# Mutations in a minibinder against an Akkermansia acetyltransferase

The target was a GNAT family N-acetyltransferase from Akkermansia.

Target sequence: MIESGSGDIMIAERDNAVIGFVHVEENAPPPYPSVVPHKYACIIDFFVMREYRRNGAGRLLLDKVKRWTKSRNQEYLELMVWENNGSGRRFYEREHFTTASRTMRLDV

Starting binder: SKRKAALEILREALELLEKAAKELGNPFAPEVLKEIEENAKEVAETLEFKEEEEDDDGVKIIVFSIGGRGPTAPAFSKIVKKLEEEQ

In silico complex, binder last:
């Protein structure tokens, strides 16, 4: 990706305290002739304080990102999560994310 | 002003994230903390308030645009990377 698009930061607050945030950006594939031009949303950073994770704050932030994605005419919402981040992967799978690609490593 | 309020909210978020990192046994080194504070200030100066909404449970979602910049300042990426192991 040569450049990233514009983006927003969304901050969740309860009782005058920040309990989580998400950074989302617009993105586009390189303008290669064989690639159909389109736009998509990418979650760059997403964090919810531990004591608020089971209270729906993560879903509230993600729902806002979904609305943001639609309002900006993005074709899909994407993110990267490390394989060893089990709690994150379980949350995204529960929210109906599916695997788009895999980066594979061979130690030599 | 809305920019000053955004800076205060961002500072509180970073302080809470640092506290969470300490509780997980991954406290930031002093030089990293200084870099995070400087980067957070730079990011806050580019934020523009767009909207806010509040649900029935009192959770407010406040949206700021990043003034034409790409990814978040390195400070956020470092904090998020350290805390991703918890998620």
């Amino acid at each position: 990706m040569i450049e990233s698009g514009s983006g927003d930061i969304m901050i969740a607050e309860r009782d005058n305290a920040v309990i989580g945030f998400v950074h989302v950006e617009e993105n586009a594939p390189p303008p290669y002739p064989s690639v159909v031009p389109h736009k998509y949303a990418c979650i760059i950073d997403f964090f919810v304080m531990r004591e608020y994770r089971r209270n729906g704050a993560g879903r509230l932030l993600l729902d806002k990102v979904k609305r943001w994605t639609k309002s900006r005419n993005q074709e899909y919402l994407e993110l990267m999560v490390w394989e060893n981040n089990g709690s994150g992967r379980r949350f995204y799978e529960r929210e109906h994310f599916t695997t788009a690609s895999r980066t594979m490593r061979l130690d030599v | 002003s809305k920019r000053k309020a955004a800076l205060e909210i961002l500072r509180e978020a970073l302080e809470l994230l640092e506290k969470a990192a300490k509780e997980l046994g991954n406290p930031f080194a002093p030089e990293v903390l200084k870099e995070i504070e400087e980067n957070a200030k730079e990011v806050a100066e580019t934020l523009e308030f767009k909207e806010e909404e509040e649900d029935d449970d009192g959770v407010k979602i406040i949206v700021f645009s990043i003034g034409g910049r790409g990814p978040t300042a390195p400070a956020f990426s470092k904090i998020v990377k350290k805390l991703e192991e918890e998620q």

All structures were modeled, and every statement about binding is a prediction computed from the modeled interface, not a measurement.

## F64W and E86K

Binder Phe64 paired backbones with target Ile9 and packed against target Ile11, while binder Glu86 had no steady partner. The mutant was predicted to bind more weakly than the starting design, which remained the current lead. Trp64 kept both interactions and Lys86 made none, leaving no evident cause.

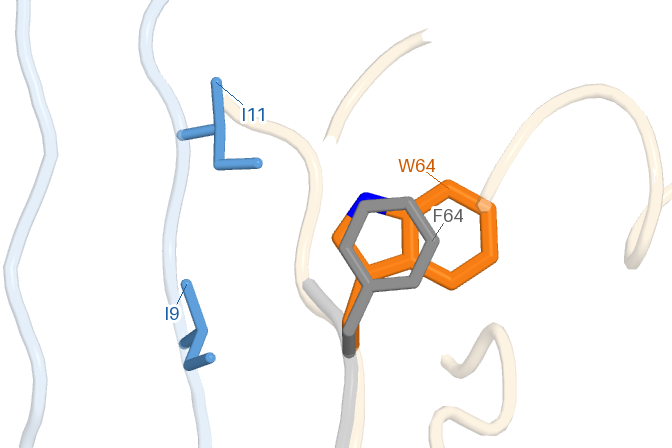
F64W beside target Ile9 and Ile11, with the old side chain gray, the new one orange and target residues blue. Each close-up shows one of several predicted models, with close polar atoms joined by dashes; some don't hold up in repeat predictions, and the text doesn't count them.

## I62V and K81E

Binder Ile62 paired backbones with target Ile11, and binder Lys81 made no lasting contact. Predicted binding was essentially unchanged, and neither mutation was kept. Val62 preserved the pairing, which uses no side-chain atoms, and Glu81 only grazed target Trp82.

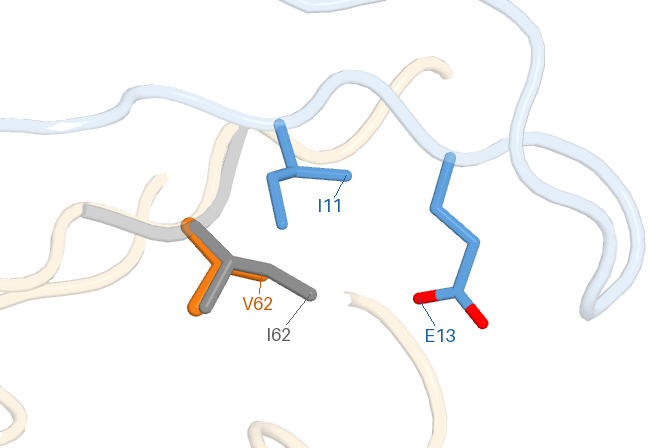
I62V with target Ile11 and Glu13.

## L17M and E53N

Binder Leu17 packed against target Phe21 and Phe47, and binder Glu53 formed salt bridges with target Lys64 and Arg67. These mutations were predicted to weaken binding and were dropped. Met17 lost the aromatic contacts, and neutral Asn53 only hydrogen-bonded to target Lys64. Either loss could have been responsible.

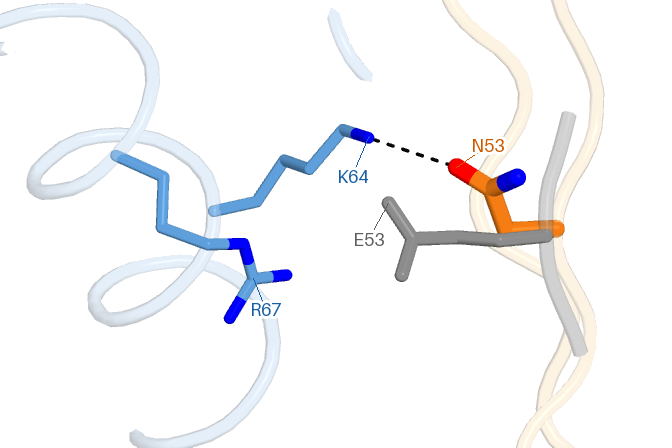
E53N with target Lys64 and Arg67.

## P71V and T72D

In a binder loop, Pro71 brushed target Ser4 and Glu25, and Thr72 brushed target Ile9. The mutant was predicted to bind about as well as the current lead, which stayed. Neither replacement held a contact, suggesting that these light touches contributed little.

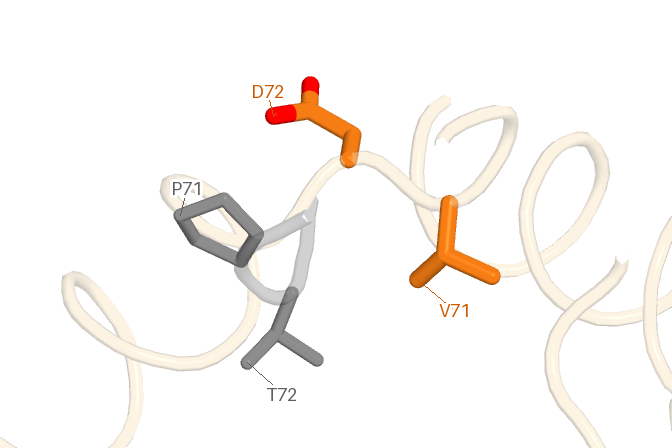
T72D and P71V, with the old binder superimposed on the new pose and no target residue near enough to draw.

## A13I, F64W and K81E

Binder Ala13, in the first helix, lay against target Val18. Binder Phe64 touched target Ile9 and Ile11, and binder Lys81 had no steady partner. Predicted to bind far more tightly, this mutant became the current lead.

Ile13 reached target Ile11 and Phe21, Trp64 kept the backbone pairing, and Glu81 grazed target Trp82. Binder Lys4 gained a salt bridge to target Glu13, and binder Lys4 and Glu12 hydrogen-bonded to the backbones of target Asn16 and Val18, respectively. The helix may have seated better on this hydrophobic surface, but no single mutation could be credited.

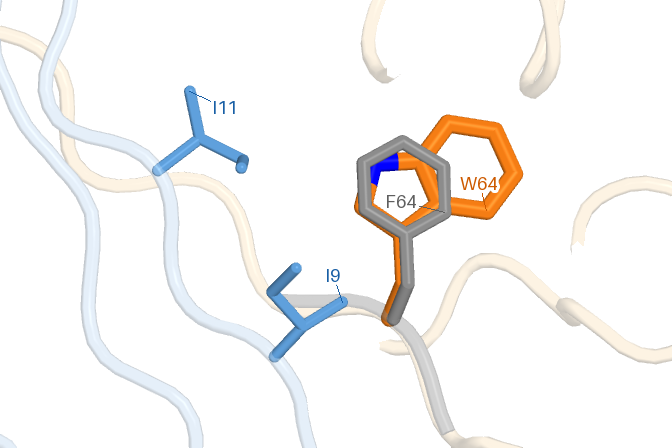
F64W with target Ile9 and Ile11.

## K4P, E12Q and E84R

Binder Lys4 engaged target Glu13 and Asn16, binder Glu12 bonded to target Val18, and binder Glu84 rested on target Asn85. The mutations were predicted to weaken binding greatly and were discarded. Pro4 lost its contacts and Gln12 its hydrogen bond, which probably outweighed a new bond from Arg84 to the backbone of target Phe46.

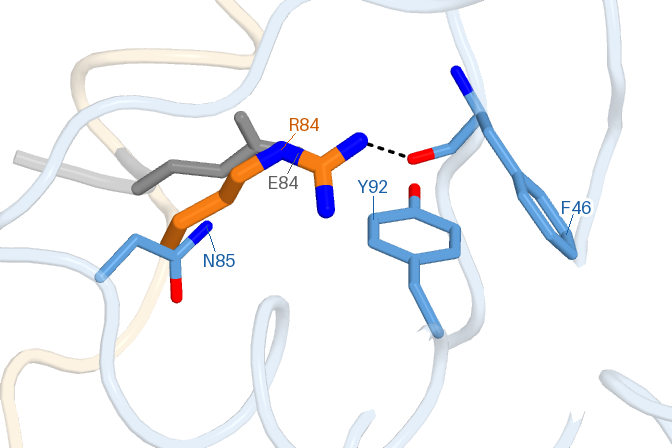
E84R with target Phe46, Asn85 and Tyr92.

## I13M and K60T

Binder Ile13 packed against target Ile11 and Phe21, and binder Lys60 paired backbones with target Glu13. Much weaker binding was predicted, so the current lead stood. Both replacements kept those contacts, but binder Glu12 and Leu16 came away from target Val18, suggesting a shifted helix.

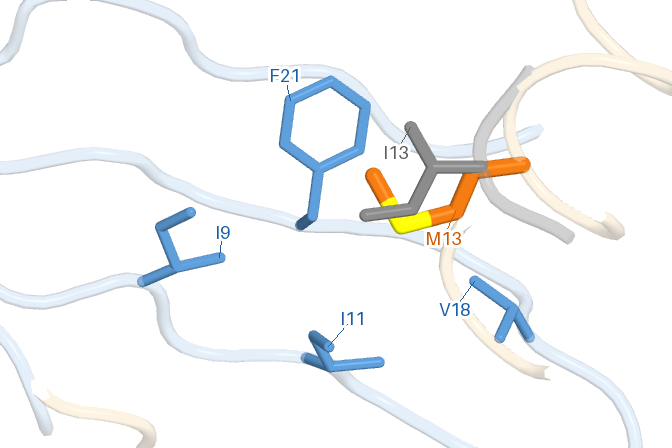
I13M with target Ile9, Ile11, Val18 and Phe21.

## L47G, E51Y and W64F

Binder Leu47 grazed target Ile9, binder Trp64 paired backbones with it, and binder Glu51 formed a salt bridge with target Lys64. This mutant was predicted to bind far more weakly and was set aside. Phe64 kept the pairing, but Gly47 lost contact, Tyr51 could not replace the salt bridge, and binder Lys4 lost its partners. Glycine may also have destabilized its strand.

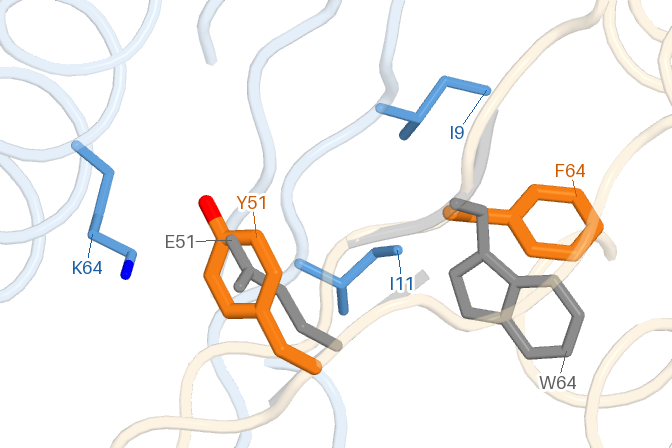
W64F and E51Y with target Ile9, Ile11 and Lys64.

## E84Q and E85Q

Near the binder's C-terminus, Glu84 rested on target Asn85 and Glu85 skimmed target Asn84. The pair was predicted to strengthen binding and was carried into the current lead. Gln84 hydrogen-bonded to the backbone of target Phe46, Gln85 packed against target Asn84, and binder Glu81 settled onto target Trp82. Neutral amides are easier to bury than carboxylates, which may have helped the tail lie closer.

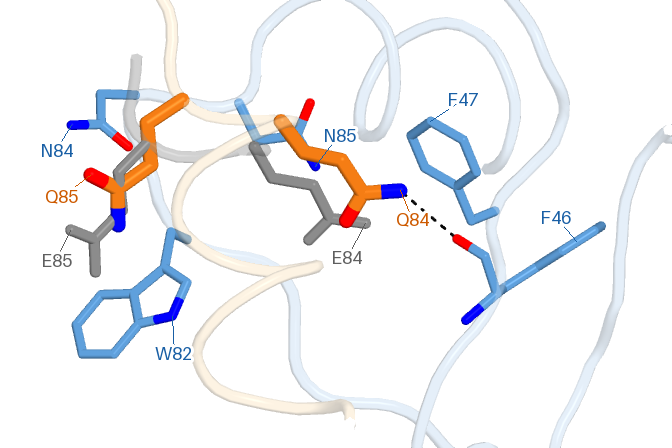
E84Q and E85Q with target Phe46, Phe47, Trp82, Asn84 and Asn85.

## V59I, A75V and Q84N

Binder Val59 packed against target Leu60, binder Ala75 had no steady partner, and binder Gln84 bonded to target Phe46. The mutant was predicted to bind more weakly and was not kept. Ile59 also reached target Ala57, Val75 made no contact, and Asn84 retained the bond. Binder Leu17, however, lost target Phe21, a possible cost.

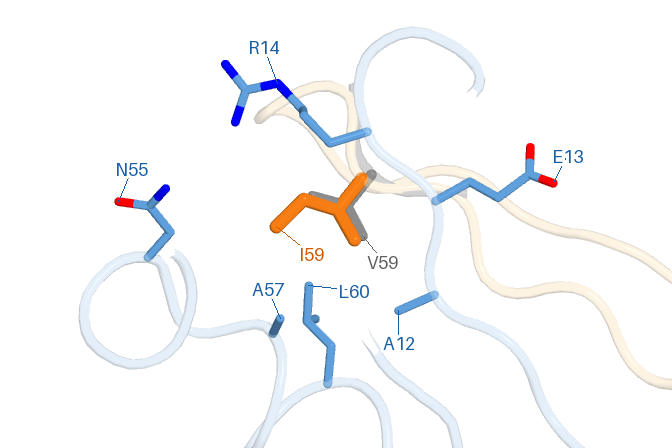
V59I with target Ala12, Glu13, Arg14, Asn55, Ala57 and Leu60.

## L24E, K50Y and Q84L

Binder Leu24 had no steady target contact, binder Lys50 sat near the like charge of target Arg72, and binder Gln84 bonded to target Phe46. Binding was predicted to weaken sharply, and the current lead remained. No reliable pose emerged, so the cause was uncertain, although a leucine side chain could not have supplied glutamine's hydrogen bond.

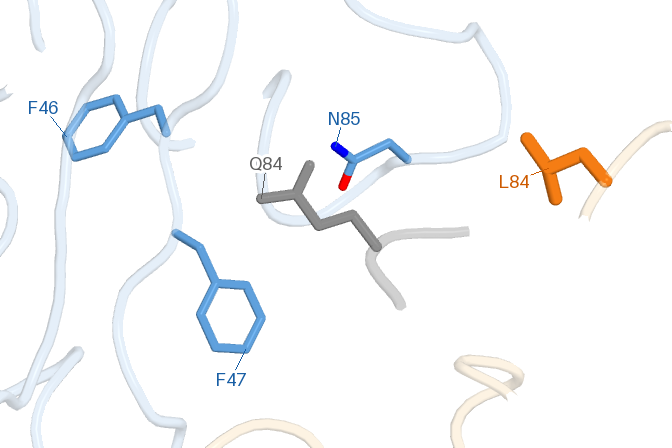
Q84L, superimposed on the earlier design's pose, with target Phe46, Phe47 and Asn85.

## L17Y and I66A

Binder Leu17 lay against target Phe21 and Phe47, while binder Ile66 covered target Gly7, Asp8, Ile9 and His23. These mutations were predicted to weaken binding greatly and were dropped. Tyr17 kept both aromatic partners, but Ala66 retained only its packing on target Ile9 and backbone bond to target Gly7. Binder Phe76 also left target Phe21, and binder Lys4 lost its bonds. Lost hydrophobic coverage was a plausible cause.

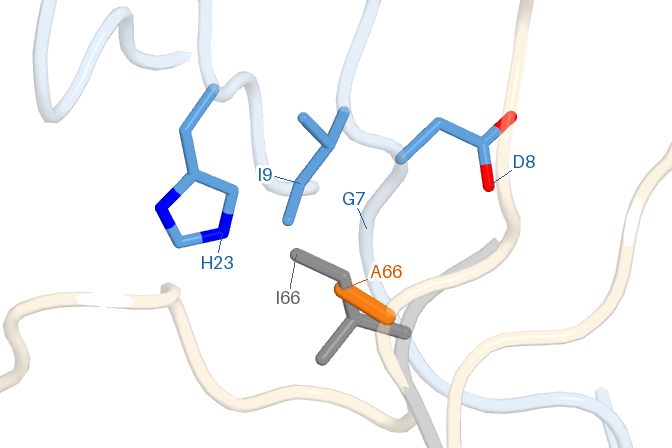
I66A with target Gly7, Asp8, Ile9 and His23.

## E12Y, L24V and V59E

Binder Glu12 bonded to target Val18, binder Leu24 had no lasting partner, and binder Val59 touched target Leu60. The mutant was predicted to bind much more weakly and was discarded. It could not be placed with confidence, though a charge beside target Leu60 or the loss of the Glu12 carboxylate might have hurt.

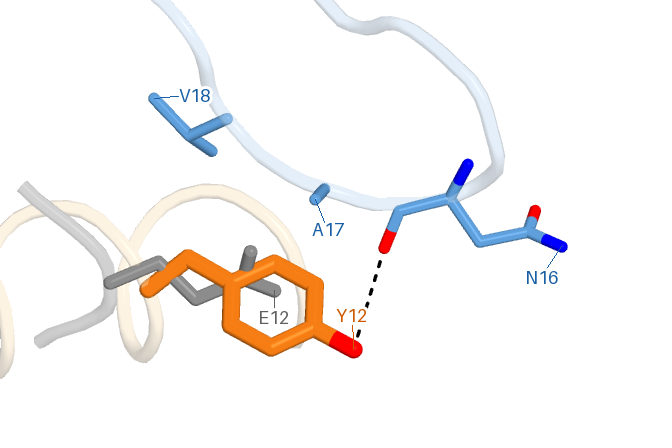
E12Y with target Asn16, Ala17 and Val18.

## D55S and S65R

Binder Asp55 lightly touched target Leu60, as binder Ser65 did target Gly7 and Asp8. Predicted binding hardly changed, and the current lead stayed. Ser55 packed against target Leu60. Arg65 formed a salt bridge with target Asp8 but approached target Arg72, so attraction and repulsion may have canceled.

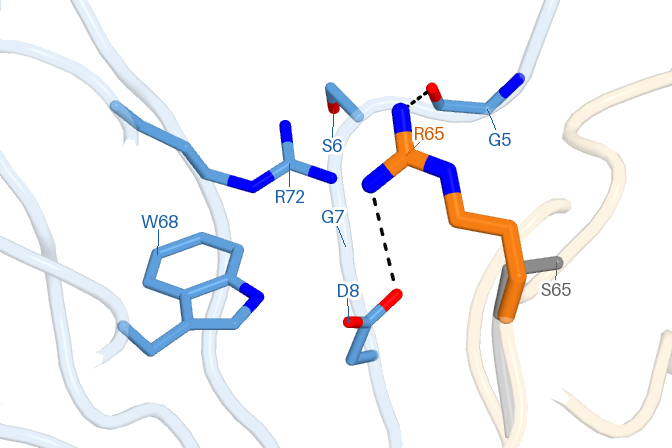
S65R with target Gly5, Ser6, Gly7, Asp8, Trp68 and Arg72.

## E12K and L16E

Binder Glu12 bonded to target Val18, and binder Leu16 nestled among target Val18, Ile19, Phe47 and Met49. Far weaker binding was predicted, and neither mutation was retained. Lys12 took over target Glu13 and Asn16 from binder Lys4, while Glu16 kept only target Met49. A carboxylate probably suited this hydrophobic patch poorly.

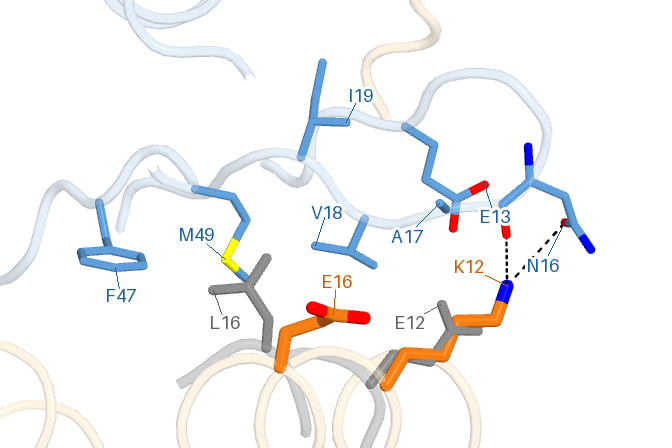
E12K and L16E with target Glu13, Asn16, Ala17, Val18, Ile19, Phe47 and Met49.

## L16K, L17K and K60G

Binder Leu16 and Leu17 covered the hydrophobic patch around target Phe47, and binder Lys60 paired backbones with target Glu13. The mutant was predicted to bind far more weakly and was set aside. With no trustworthy pose, the reason remained tentative: lysines would be costly to bury here, and glycine could loosen the strand.

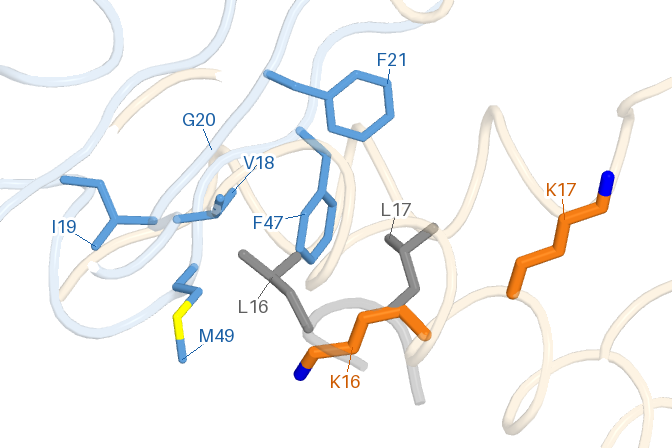
L16K and L17K, superimposed on the earlier design's pose, with target Val18, Ile19, Gly20, Phe21, Phe47 and Met49.

## A20L, K50L and F76Y

Binder Ala20 touched target Phe47, binder Lys50 lay near target Arg72, and binder Phe76 packed against target Phe21. The mutations were predicted to weaken binding substantially and were dropped. Leu20 and Tyr76 kept their partners, and Leu50 removed the like-charge pairing. Yet binder Lys19 left target Met49 and binder Leu83 left target Phe47, perhaps because the added bulk crowded the helices.

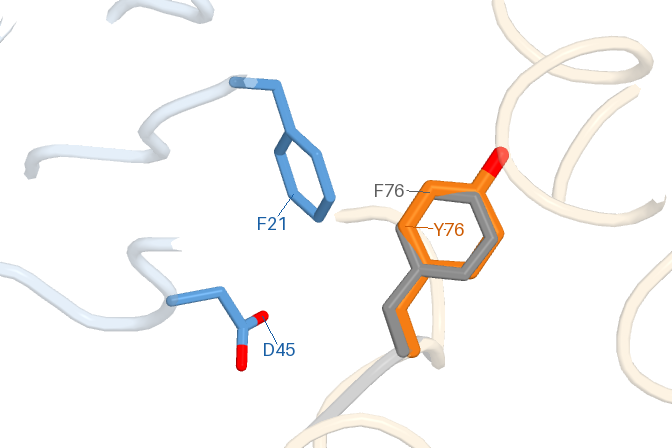
F76Y with target Phe21 and Asp45.

## G67Q, P74T and Q84S

Binder Gly67 grazed target Gly5, binder Pro74 rested on target His23, and binder Gln84 bonded to target Phe46. This mutant was predicted to bind more weakly, leaving the current lead in place. None of the replacements held a contact, and serine was probably too short to reach the target backbone.

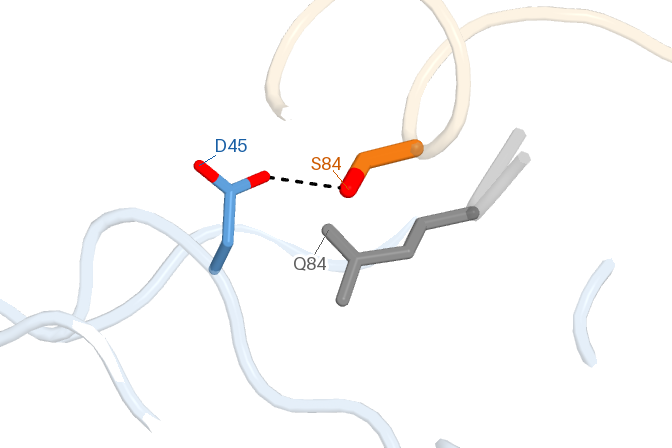
Q84S with target Asp45, the old binder superimposed on the new pose.

## The resulting design

The best design carried A13I, F64W, K81E, E84Q and E85Q. Its interface was modeled with confidence, and it was predicted to bind far more tightly than the starting binder.

Final binder: SKRKAALEILREILELLEKAAKELGNPFAPEVLKEIEENAKEVAETLEFKEEEEDDDGVKIIVWSIGGRGPTAPAFSKIVEKLQQEQ

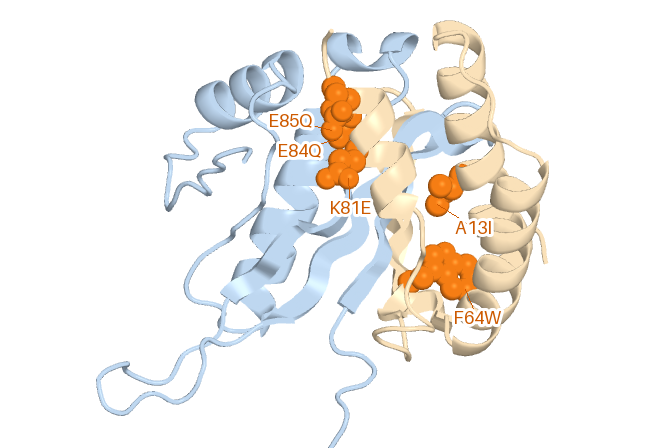
The final complex, with the target pale blue, the binder pale orange and side chains that differ from the start as orange spheres.

## What the predictions favored

The predictions favored a binder strand paired with the target's edge strand, from Gly7 to Glu13, through binder positions 60, 62, 64 and 66, with a sizable hydrophobic side chain at 66. Beside it, target Val18, Ile19, Phe21, Phe47 and Met49 called for nonpolar cover, supplied by binder Ile13, Leu16, Leu17, Phe76 and a small Ala20.

Around this core, the favored binder had acids at 51 and 53 facing target Lys64, with Glu53 also reaching target Arg67. It placed Lys4 by target Glu13, Glu12 by the backbone of target Val18, and neutral glutamines at 84 and 85 by target Phe46 and Asn84.

The predictions argued against charges on the hydrophobic patch, extra bulk at its rim, glycine in the strands and loss of the flanking salt bridges. Because mutations were always combined, these preferences remain inferences for any single position.